# Recognition of a DUF503 domain by a helical minibinder

The target is a DUF503 domain-containing protein from a Nitrospirota bacterium, with the sequence: MFVGILSLELYFPGSGSLKSKRFVLRSIKDRLKKLNVSVAEEPNNLWQKSMLTVACVANDKTQIFSTFETVQKMVLSNGEVELLNSQMEIL

The starting design is an 86-residue minibinder: DDDDDDDDEEEDRQNEAIVRLLIRFFRVRREAARSGGRDPARIKAELNSILDELKRIRKRFPNPSPFMRKLMIAFDHYIRKLMRSL

A model of the two together, with the target as the first chain:
């Protein structure tokens, strides 16, 4: 059994408030619920940036890689967010 | 204030608690590697604190999904594995 995390640094170029950023993040989180992952956001007061962390558990590392690839594609398909950085760690 | 039947919010709180604890564990794991064994007592204390928090989360949310149950069991294993290596 393997455990991985994917840390995503997100940029919201069109956001003019914490409320508008949270709306976009909620949309992303709702789509991620269709996958077998756990998601948390680091709290902050920034209008245009967030750190989103995604956790996955699987019987092999290939499934963790595949799941995190799907997560990144889902985030990148959202026209309201840009991915500044991603980092993966697997136990 | 009378919103006492929202299981989606409870699951979100469980997810957030576990992921934050995982972030903390990975940070401690990196610190242990960087320290080269110089302060094992402090690292073990941090890991015990993480184990205690995991136990509290399990009590607070007694009926996790099959996915979350697997995640928590695997997490417990890796915390203990690191602790044994110090």
């Amino acid at each position: 059994m393997f455990v991985g995390i994917l840390s995503l640094e997100l940029y919201f170029p069109g956001s003019g408030s914490l409320k508008s950023k949270r709306f976009v993040l909620r949309s992303i989180k709702d789509r991620l619920k269709k996958l077998n992952v756990s998601v948390a956001e680091e709290p902050n007061n920034l209008w245009q940036k967030s750190m989103l962390t995604v956790a996955c558990v699987a019987n092999d590392k290939t499934q963790i890689f595949s799941t995190f690839e799907t997560v990144q594609k889902m985030v990148l398909s959202n026209g309201e967010v840009e991915l500044l950085n991603s980092q993966m760690e697997i136990l | 204030d009378d919103d006492d039947d929202d299981d989606d919010e409870e699951e979100d709180r469980q997810n957030e608690a576990i992921v934050r604890l995982l972030i903390r564990f990975f940070r401690v794991r990196r610190e242990a590697a960087r320290s080269g064994g110089r302060d094992p007592a402090r690292i073990k204390a941090e890991l015990n604190s993480i184990l205690d928090e995991l136990k509290r989360i399990r009590k607070r949310f007694p009926n996790p999904s099959p996915f979350m149950r697997k995640l928590m069991i695997a997490f417990d294993h890796y915390i203990r594995k690191l602790m044994r290596s110090l």

The site lies mainly on the target's β-strands. Val3, Ile5, Ala40, Val57 and Leu91 offer hydrophobic surface, Ser38 and Thr53 add hydroxyl groups, and Lys33 and Glu89 supply charge. The binder meets this surface with its first and third helices.

All structures and outcomes here are computational predictions, with no measured affinities behind them. Each trial applies script-chosen substitutions to the parent, meaning the best design so far, and is compared with it.

## Trial 1: positions 16, 25 and 30

The binder receives histidine in place of Glu16, leucine in place of Phe25 and histidine in place of Arg30. In the parent, these residues respectively rest on the target's Ala40, cover its Leu91 and form a salt bridge with its Glu89.

The modelled interaction gets weaker, and the parent stays. His16 lies against the target's Pro43, Leu25 only grazes Leu91, and His30 finds no lasting partner. Histidine is shorter than arginine and mostly uncharged, so the lost ion pair may contribute, as may the poorer cover of Leu91.

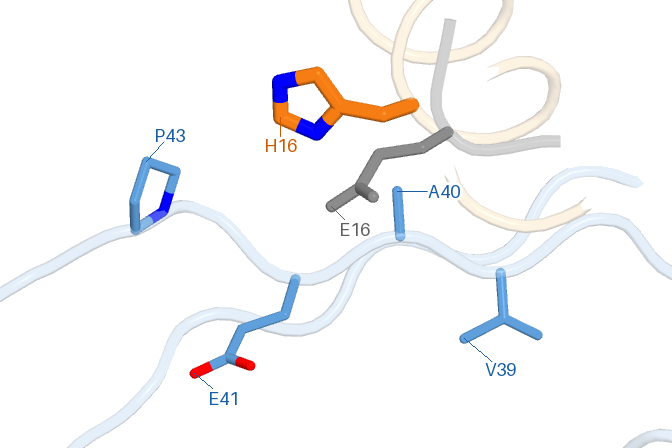
Histidine in place of binder Glu16 near target Ala40 and Pro43, with the old side chain gray, the new one orange and target residues blue. Only one of the repeated predictions is pictured each time, with dashes for its possible hydrogen bonds; a bond that most other predictions lack is treated as absent in the text.

## Trial 2: positions 68, 76 and 78

This trial puts leucine in place of Met68, glutamate in place of Asp76 and lysine in place of Tyr78. Met68 brushes the target's Ser38, and Asp76 has no steady contact. Tyr78 hydrogen-bonds to the target's backbone at Met1 and Leu91 and packs against its Val3 and Leu91.

The result is a weaker modelled interaction. Lys78 keeps the bond to Met1 and the packing on Leu91 but gives up the rest. Contacts at the other two positions are unchanged, which suggests that a flexible chain replaces this ring poorly.

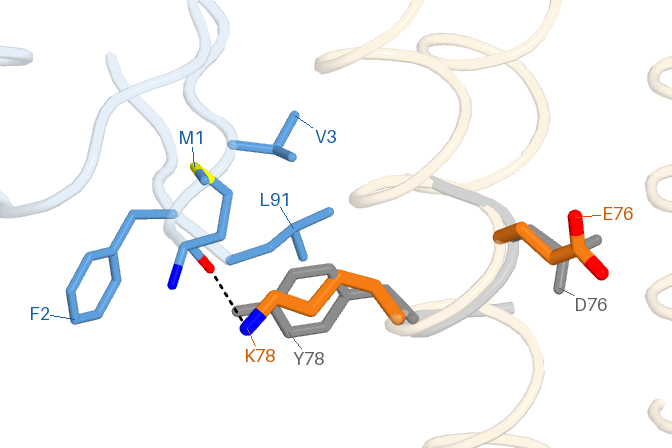
Lysine in place of binder Tyr78 and glutamate in place of Asp76, with target Met1, Val3 and Leu91.

## Trial 3: positions 16, 20 and 71

The substitutions are leucine in place of Glu16, tyrosine in place of Arg20 and aspartate in place of Leu71. Glu16 lies on the target's Ala40, Arg20 skims its Glu41 and Pro43, and Leu71 sits against its Val3 and Val57.

The modelled interaction gets much weaker, and no reliable binding arrangement emerges. Asp71 is the chief suspect, since a carboxylate set against valines sheds water without gaining a polar partner.

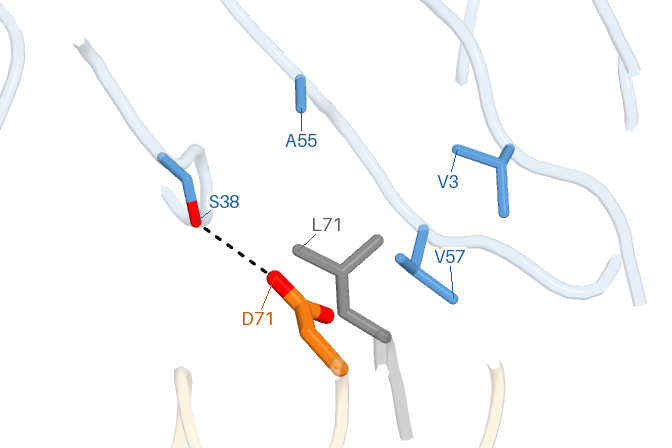
Aspartate in place of binder Leu71, with target Val3, Ala55 and Val57.

## Trial 4: positions 12 and 71

Here the binder takes asparagine in place of Asp12, which pairs with the target's Lys33, and phenylalanine in place of Leu71, which contacts the target's two valines.

A large loss of predicted strength follows. Neutral Asn12 scarcely reaches Lys33, while Phe71 still meets both valines. Farther away, binder Tyr78 loses its bond to the target's Met1, and binder Arg29 takes over the target's Glu89 from Arg30. The bulkier ring may shift the helices, although the missing charge could also matter.

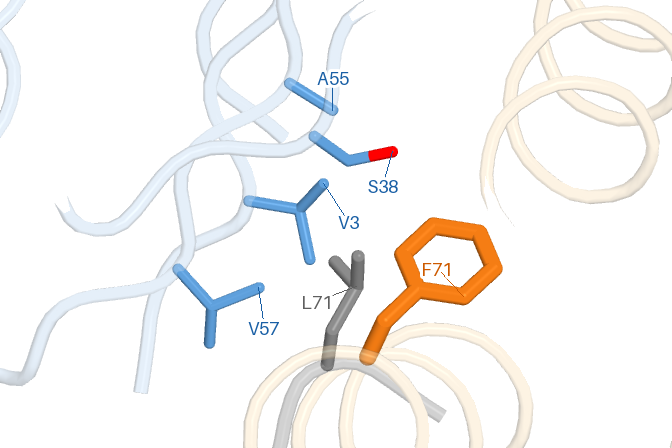
Phenylalanine in place of binder Leu71, with target Val3, Ala55 and Val57.

## Trial 5: positions 1 and 19

This variant has asparagine in place of Asp1 and isoleucine in place of Val19. Asp1 has no lasting target contact, whereas Val19, on the first helix, lies over the target's Ser38, Val39, Ala40 and Thr53.

The modelled interaction gets stronger, and the variant becomes the parent. Ile19 touches the same residues, and Asn1 remains free. Isoleucine keeps valine's β-branch and adds a carbon, so it probably fills the space more completely, though neither substitution is tested alone.

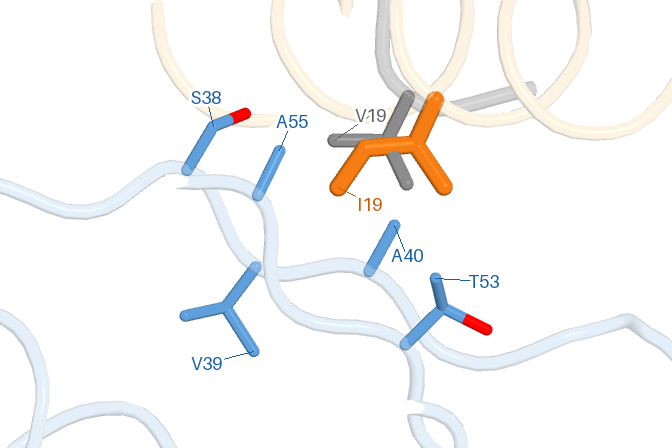
Isoleucine in place of binder Val19, with target Ser38, Val39, Ala40 and Thr53.

## Trial 6: positions 8 and 12

The binder receives glutamate in place of both Asp8 and Asp12. In this parent, Asp8 is only lightly in touch with the target's Lys33, and Asp12 pairs with the target's Arg26.

The modelled interaction is essentially unchanged, so the parent stays. Glu12 keeps its salt bridge. Glu8 reaches both Arg26 and Lys33 but also approaches the target's Asp30, whose like charge may cancel the benefit.

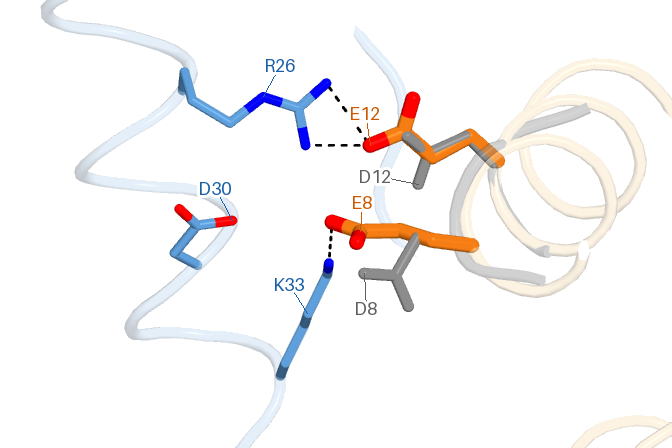
Glutamate in place of binder Asp8 and Asp12, with target Arg26, Asp30 and Lys33.

## Trial 7: positions 25, 30 and 74

The changes are tyrosine in place of Phe25, tyrosine in place of Arg30 and leucine in place of Ala74. Phe25 covers the target's Leu91, Arg30 pairs with its Glu89, and Ala74 just reaches its Met1, Val3 and Val57.

The modelled interaction weakens sharply. Tyr25 stays on Leu91, but Tyr30 has no steady partner. Leu74 presses against the residues that alanine brushed, while binder Tyr78 loses Val3 and its bond to the Leu91 backbone. Crowding of a neighbour and removal of a salt bridge are both plausible costs.

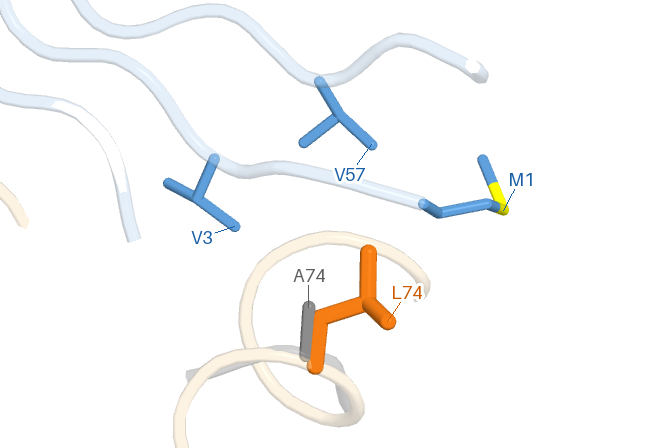
Leucine in place of binder Ala74, with target Met1, Val3 and Val57.

## Trial 8: positions 22, 74 and 78

This trial introduces tyrosine in place of Leu22, arginine in place of Ala74 and alanine in place of Tyr78. Leu22 skims the target's Val3, Ile5 and Ala55. Ala74 lies near the target's Met1 and valines, and Tyr78 bonds to the backbone of its Met1 and Leu91.

Predicted binding falls steeply, and the binder cannot be placed with confidence. Larger, more polar groups face hydrophobic surface just as the hydrogen-bonding ring disappears, and any of these changes could be responsible.

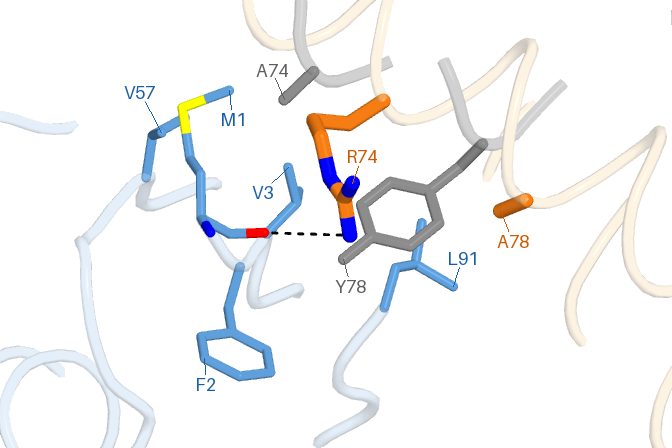
Alanine in place of binder Tyr78 and arginine in place of Ala74, with target Met1, Val3, Val57 and Leu91.

## Trial 9: positions 26, 70 and 78

The binder takes tyrosine in place of Phe26, serine in place of Lys70 and phenylalanine in place of Tyr78. Phe26 contacts the target's Ile5, Glu89 and Leu91, Lys70 grazes its Val57, and Tyr78 makes the backbone bonds to its Met1 and Leu91.

The modelled interaction comes out weaker. Tyr26 adds a hydrogen bond to the target's Val3 backbone, and Ser70 remains marginal. Phe78 packs against Met1, Val3 and Leu91 but has no hydroxyl to bond with. The polar contact gained at 26 apparently fails to repay those lost at 78.

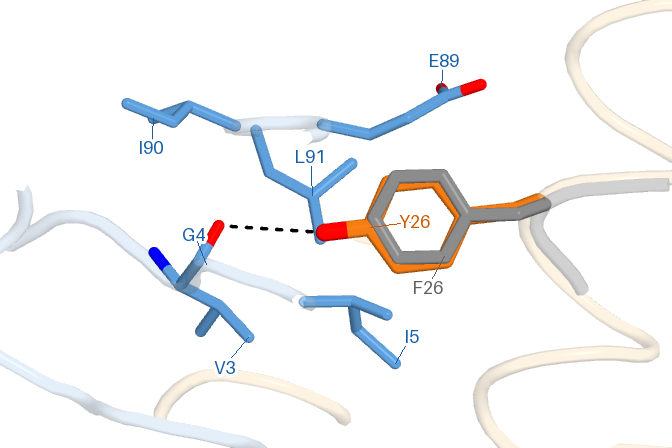
Tyrosine in place of binder Phe26, with target Val3, Ile5, Glu89 and Leu91.

## Trial 10: positions 19 and 25

The substitutions are leucine in place of Ile19, which lies over the target's Ser38, Val39, Ala40 and Thr53, and aspartate in place of Phe25, which covers the target's Leu91.

The modelled interaction is far weaker, with no dependable pose. Asp25 probably suffers from trading a hydrophobic ring for a charge. Leucine branches farther from the backbone than isoleucine and may also fit poorly, but the two effects cannot be separated.

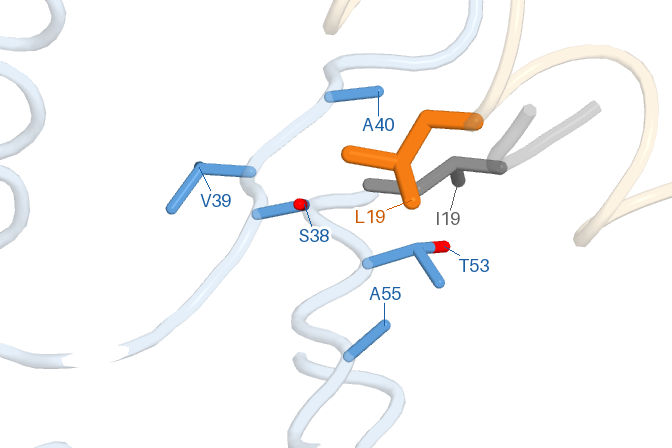
Leucine in place of binder Ile19, with target Ser38, Val39, Ala40 and Thr53.

## Trial 11: positions 15, 22 and 71

This variant carries glutamate in place of Asn15, methionine in place of Leu22 and tryptophan in place of Leu71. Asn15 hydrogen-bonds to the target's Ser38, Leu22 lightly touches its Val3, Ile5 and Ala55, and Leu71 rests on its Val3 and Val57.

Much of the predicted strength is lost, and the complex has no well-defined arrangement. Tryptophan may be too large for leucine's space, and the longer, charged Glu15 may not reproduce the bond to Ser38.

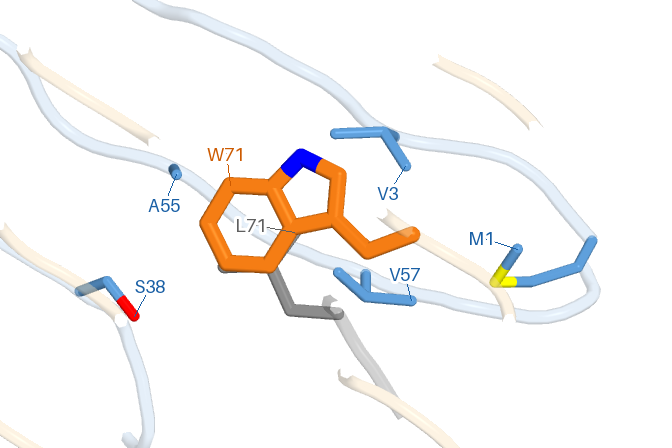
Tryptophan in place of binder Leu71, with target Val3, Ser38, Ala55 and Val57.

## Trial 12: positions 25 and 26

The binder receives arginine in place of Phe25 and tryptophan in place of Phe26. Both old rings contact the target's Leu91, and Phe26 also reaches its Ile5 and Glu89.

The modelled interaction gets much weaker. Arg25 stays on Leu91 and pairs with Glu89, as does binder Arg29, while Arg30 loses that partner. Trp26 leaves Ile5 and Leu91 and hardly touches Glu89. The larger ring seems not to fit, and the new ion pairs do not compensate.

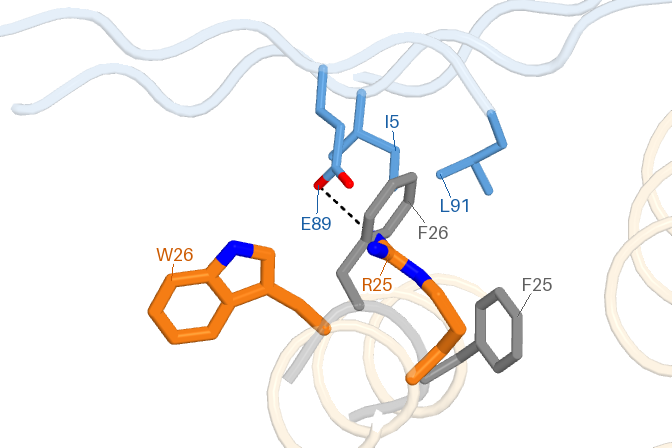
Tryptophan in place of binder Phe26 and arginine in place of Phe25, with target Ile5, Glu89 and Leu91.

## Trial 13: positions 8 and 67

Here there is serine in place of Asp8, which brushes the target's Lys33, and methionine in place of Phe67, which spreads over the target's Asn36, Val37, Ser38, Cys56 and Val57.

Predicted strength holds about level, and the parent is kept. Ser8 makes only glancing contacts, and binder Asp12 gains a salt bridge with Lys33. Met67 retains the ring's partners except Cys56, suggesting that a flexible hydrophobic chain can cover this patch adequately.

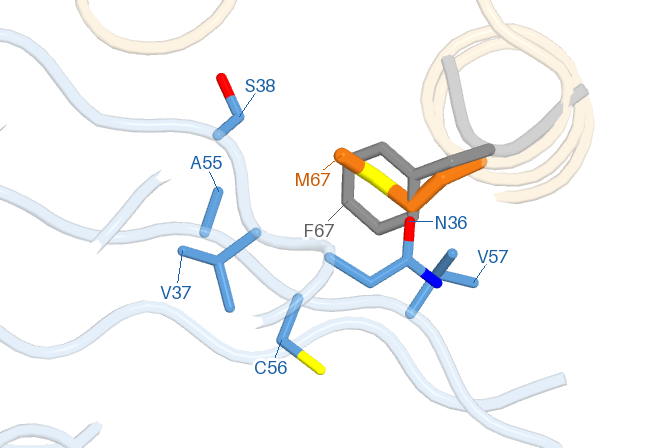
Methionine in place of binder Phe67, with target Asn36, Val37, Ser38, Cys56 and Val57.

## Trial 14: positions 22, 70 and 71

The changes are valine in place of Leu22 and glutamine in place of both Lys70 and Leu71. Leu22 grazes the target's Val3, Ile5 and Ala55, Lys70 grazes its Val57, and Leu71 packs against its Val3 and Val57.

The modelled interaction weakens greatly. Val22 settles on Ile5, and Gln70 has no stable contact. Gln71 keeps Val57 and hydrogen-bonds to the target's Ser38, but both it and binder Tyr78 lose Val3. An amide is probably poor cover for this hydrophobic spot, even with a polar partner nearby.

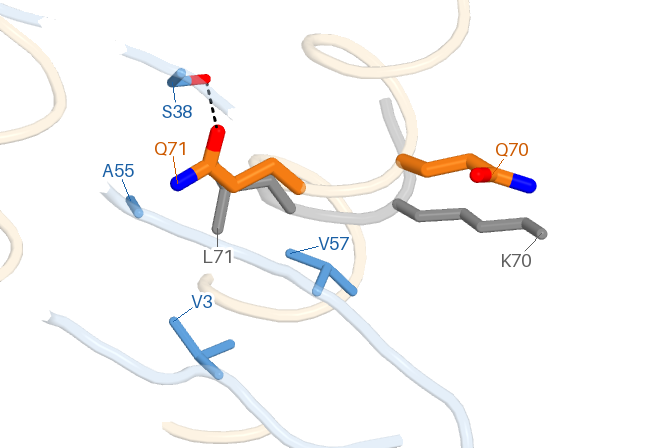
Glutamine in place of binder Leu71 and Lys70, with target Val3, Ser38 and Val57.

## Trial 15: positions 26, 35 and 78

This trial puts isoleucine in place of Phe26, alanine in place of Ser35 and histidine in place of Tyr78. Phe26 lies on the target's Ile5, Glu89 and Leu91, and Ser35 has no steady contact. Tyr78 bonds to the target's Met1 and Leu91 backbone and packs against its Val3 and Leu91.

The modelled interaction gets stronger, and all three substitutions pass into the new parent. Ile26 keeps Ile5 and Glu89, Ala35 stays free, and His78 keeps the Met1 bond and the Leu91 packing. Binder Arg29 gains a salt bridge with Glu89, and Ala74 closes on Met1.

Smaller side chains may let the helices settle better, and alanine favors helix formation. Lys78 made the same contacts as His78 in a variant predicted to be weaker, so those contacts alone do not explain the gain.

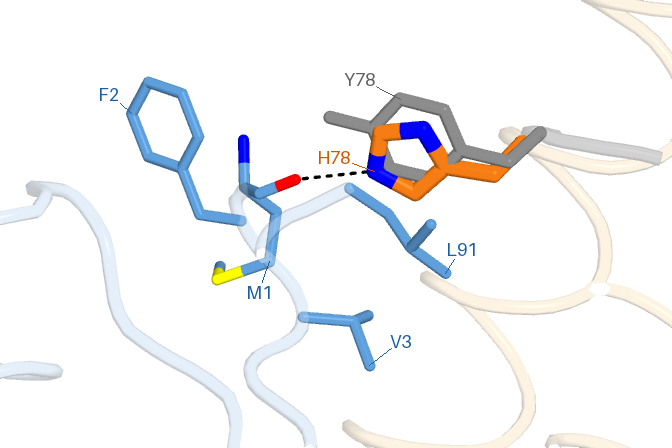
Histidine in place of binder Tyr78, with target Met1, Val3 and Leu91.

## Trial 16: positions 8, 25 and 71

The binder takes asparagine in place of Asp8, tyrosine in place of Phe25 and phenylalanine in place of Leu71. Asp8 now forms a salt bridge with the target's Lys33, Phe25 covers its Leu91, and Leu71 meets its Val3 and Val57.

The outcome is a far weaker modelled interaction. Asn8 loses the ion pair, and Tyr25 keeps Leu91. Phe71 extends onto the target's Ala55 and Cys56, while binder Ile26 loses the target's Glu89. As in trial 4, the ring may disturb the fit, but again an aspartate is removed alongside it.

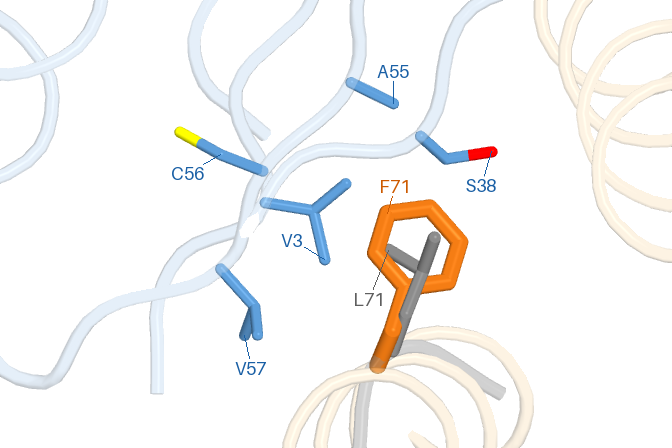
Phenylalanine in place of binder Leu71, with target Val3, Ala55, Cys56 and Val57.

## Trial 17: positions 12 and 78

The substitutions are leucine in place of Asp12, which pairs with the target's Arg26, and asparagine in place of His78, which bonds to the target's Met1 backbone and rests on its Leu91.

The modelled interaction gets weaker. Leu12 merely brushes the target's Lys29, and Asn78 keeps Leu91 but loses the hydrogen bond, perhaps for lack of reach. Either missing polar contact could account for the decline.

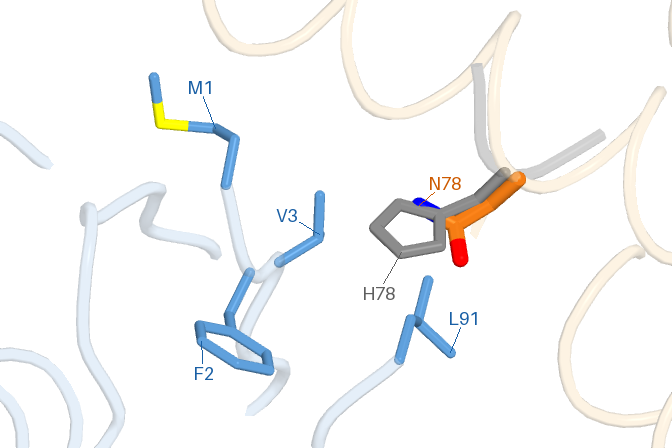
Asparagine in place of binder His78, with target Met1 and Leu91.

## Trial 18: positions 13 and 70

This variant has alanine in place of Arg13, which has no lasting target contact, and methionine in place of Lys70, which in this parent lies against the target's Met1 and Val57.

There is little change in the modelled interaction, and the parent stays. Ala13 is also free, and Met70 keeps both partners. Lysine probably contributes here through its hydrocarbon chain, which methionine can mimic.

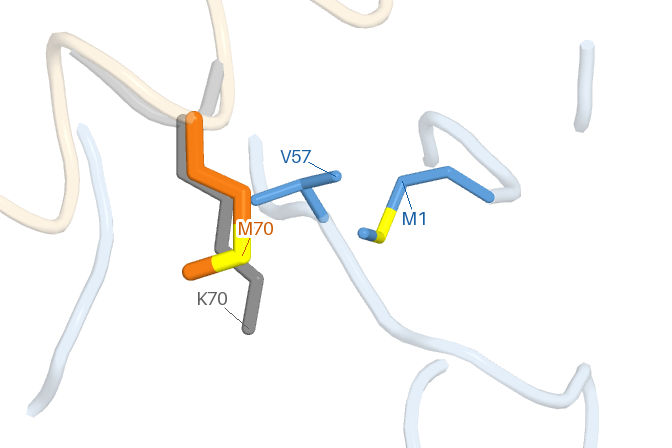
Methionine in place of binder Lys70, with target Met1 and Val57.

## Trial 19: positions 70 and 83

The binder receives methionine in place of Lys70 and isoleucine in place of Met83. Lys70 contacts the target's Met1 and Val57, while Met83 has no steady partner.

Predicted strength is about the same, and neither substitution is kept. Met70 preserves the packing, and Ile83 gains no contact. Together with trial 18, this suggests that the charge at position 70 is dispensable.

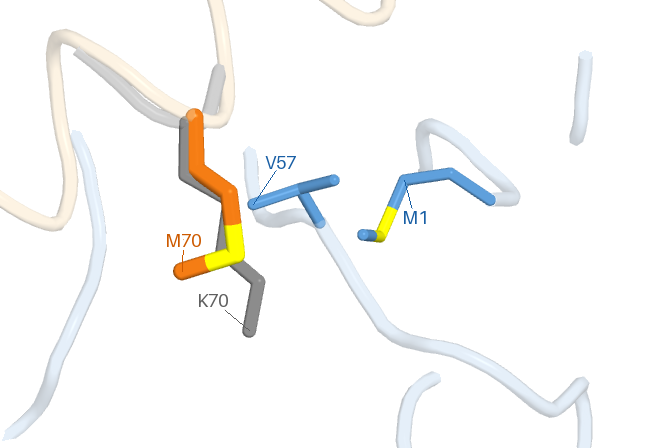
Methionine in place of binder Lys70, shown with Met1 and Val57 of the target.

## The resulting design

The best design comes from trial 15: NDDDDDDDEEEDRQNEAIIRLLIRFIRVRREAARAGGRDPARIKAELNSILDELKRIRKRFPNPSPFMRKLMIAFDHHIRKLMRSL

It differs from the start by Asn1, Ile19, Ile26, Ala35 and His78. Its modelled interaction is stronger than that of the starting design, and its interface is confidently predicted.

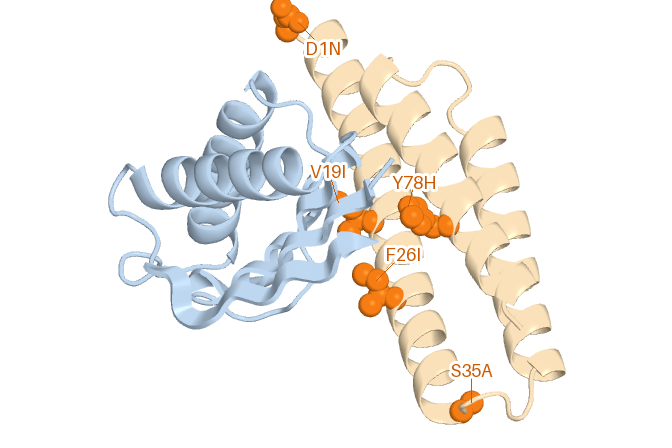
The final complex, with the target pale blue, the binder pale orange and side chains that differ from the start as orange spheres.

## What this target wants from a binder

Because substitutions come in groups, each preference is an inference. The predictions favor a hydrophobic core of well-matched size: binder Ile19 over the target's Ala40 and Thr53, Phe25 on its Leu91, Ile26 on its Ile5, and Leu71 on its Val3 and Val57. Every variant that replaces Leu71, whether with a charged, polar or aromatic residue, is predicted to bind far more weakly. Binder position 67 tolerates phenylalanine or methionine, position 70 tolerates lysine or methionine, and position 74 appears best kept small.

Around this core, the predictions favor complementary polar groups. Binder Asn15 bonds to the target's Ser38, and Arg29 and Arg30 pair with its Glu89. Acidic residues at binder positions 8 and 12 face the target's Lys33 and Arg26, with position 8 the more forgiving. Position 78 is best served by a ring that can hydrogen-bond to the target's Met1 backbone, with histidine in the best design.

The predictions disfavor charge against the target's hydrophobic patches, tryptophan at binder positions 26 or 71, and loss of the charges at 12 and 30. An added hydrogen bond or salt bridge is not expected to help if it comes at the expense of the core's fit.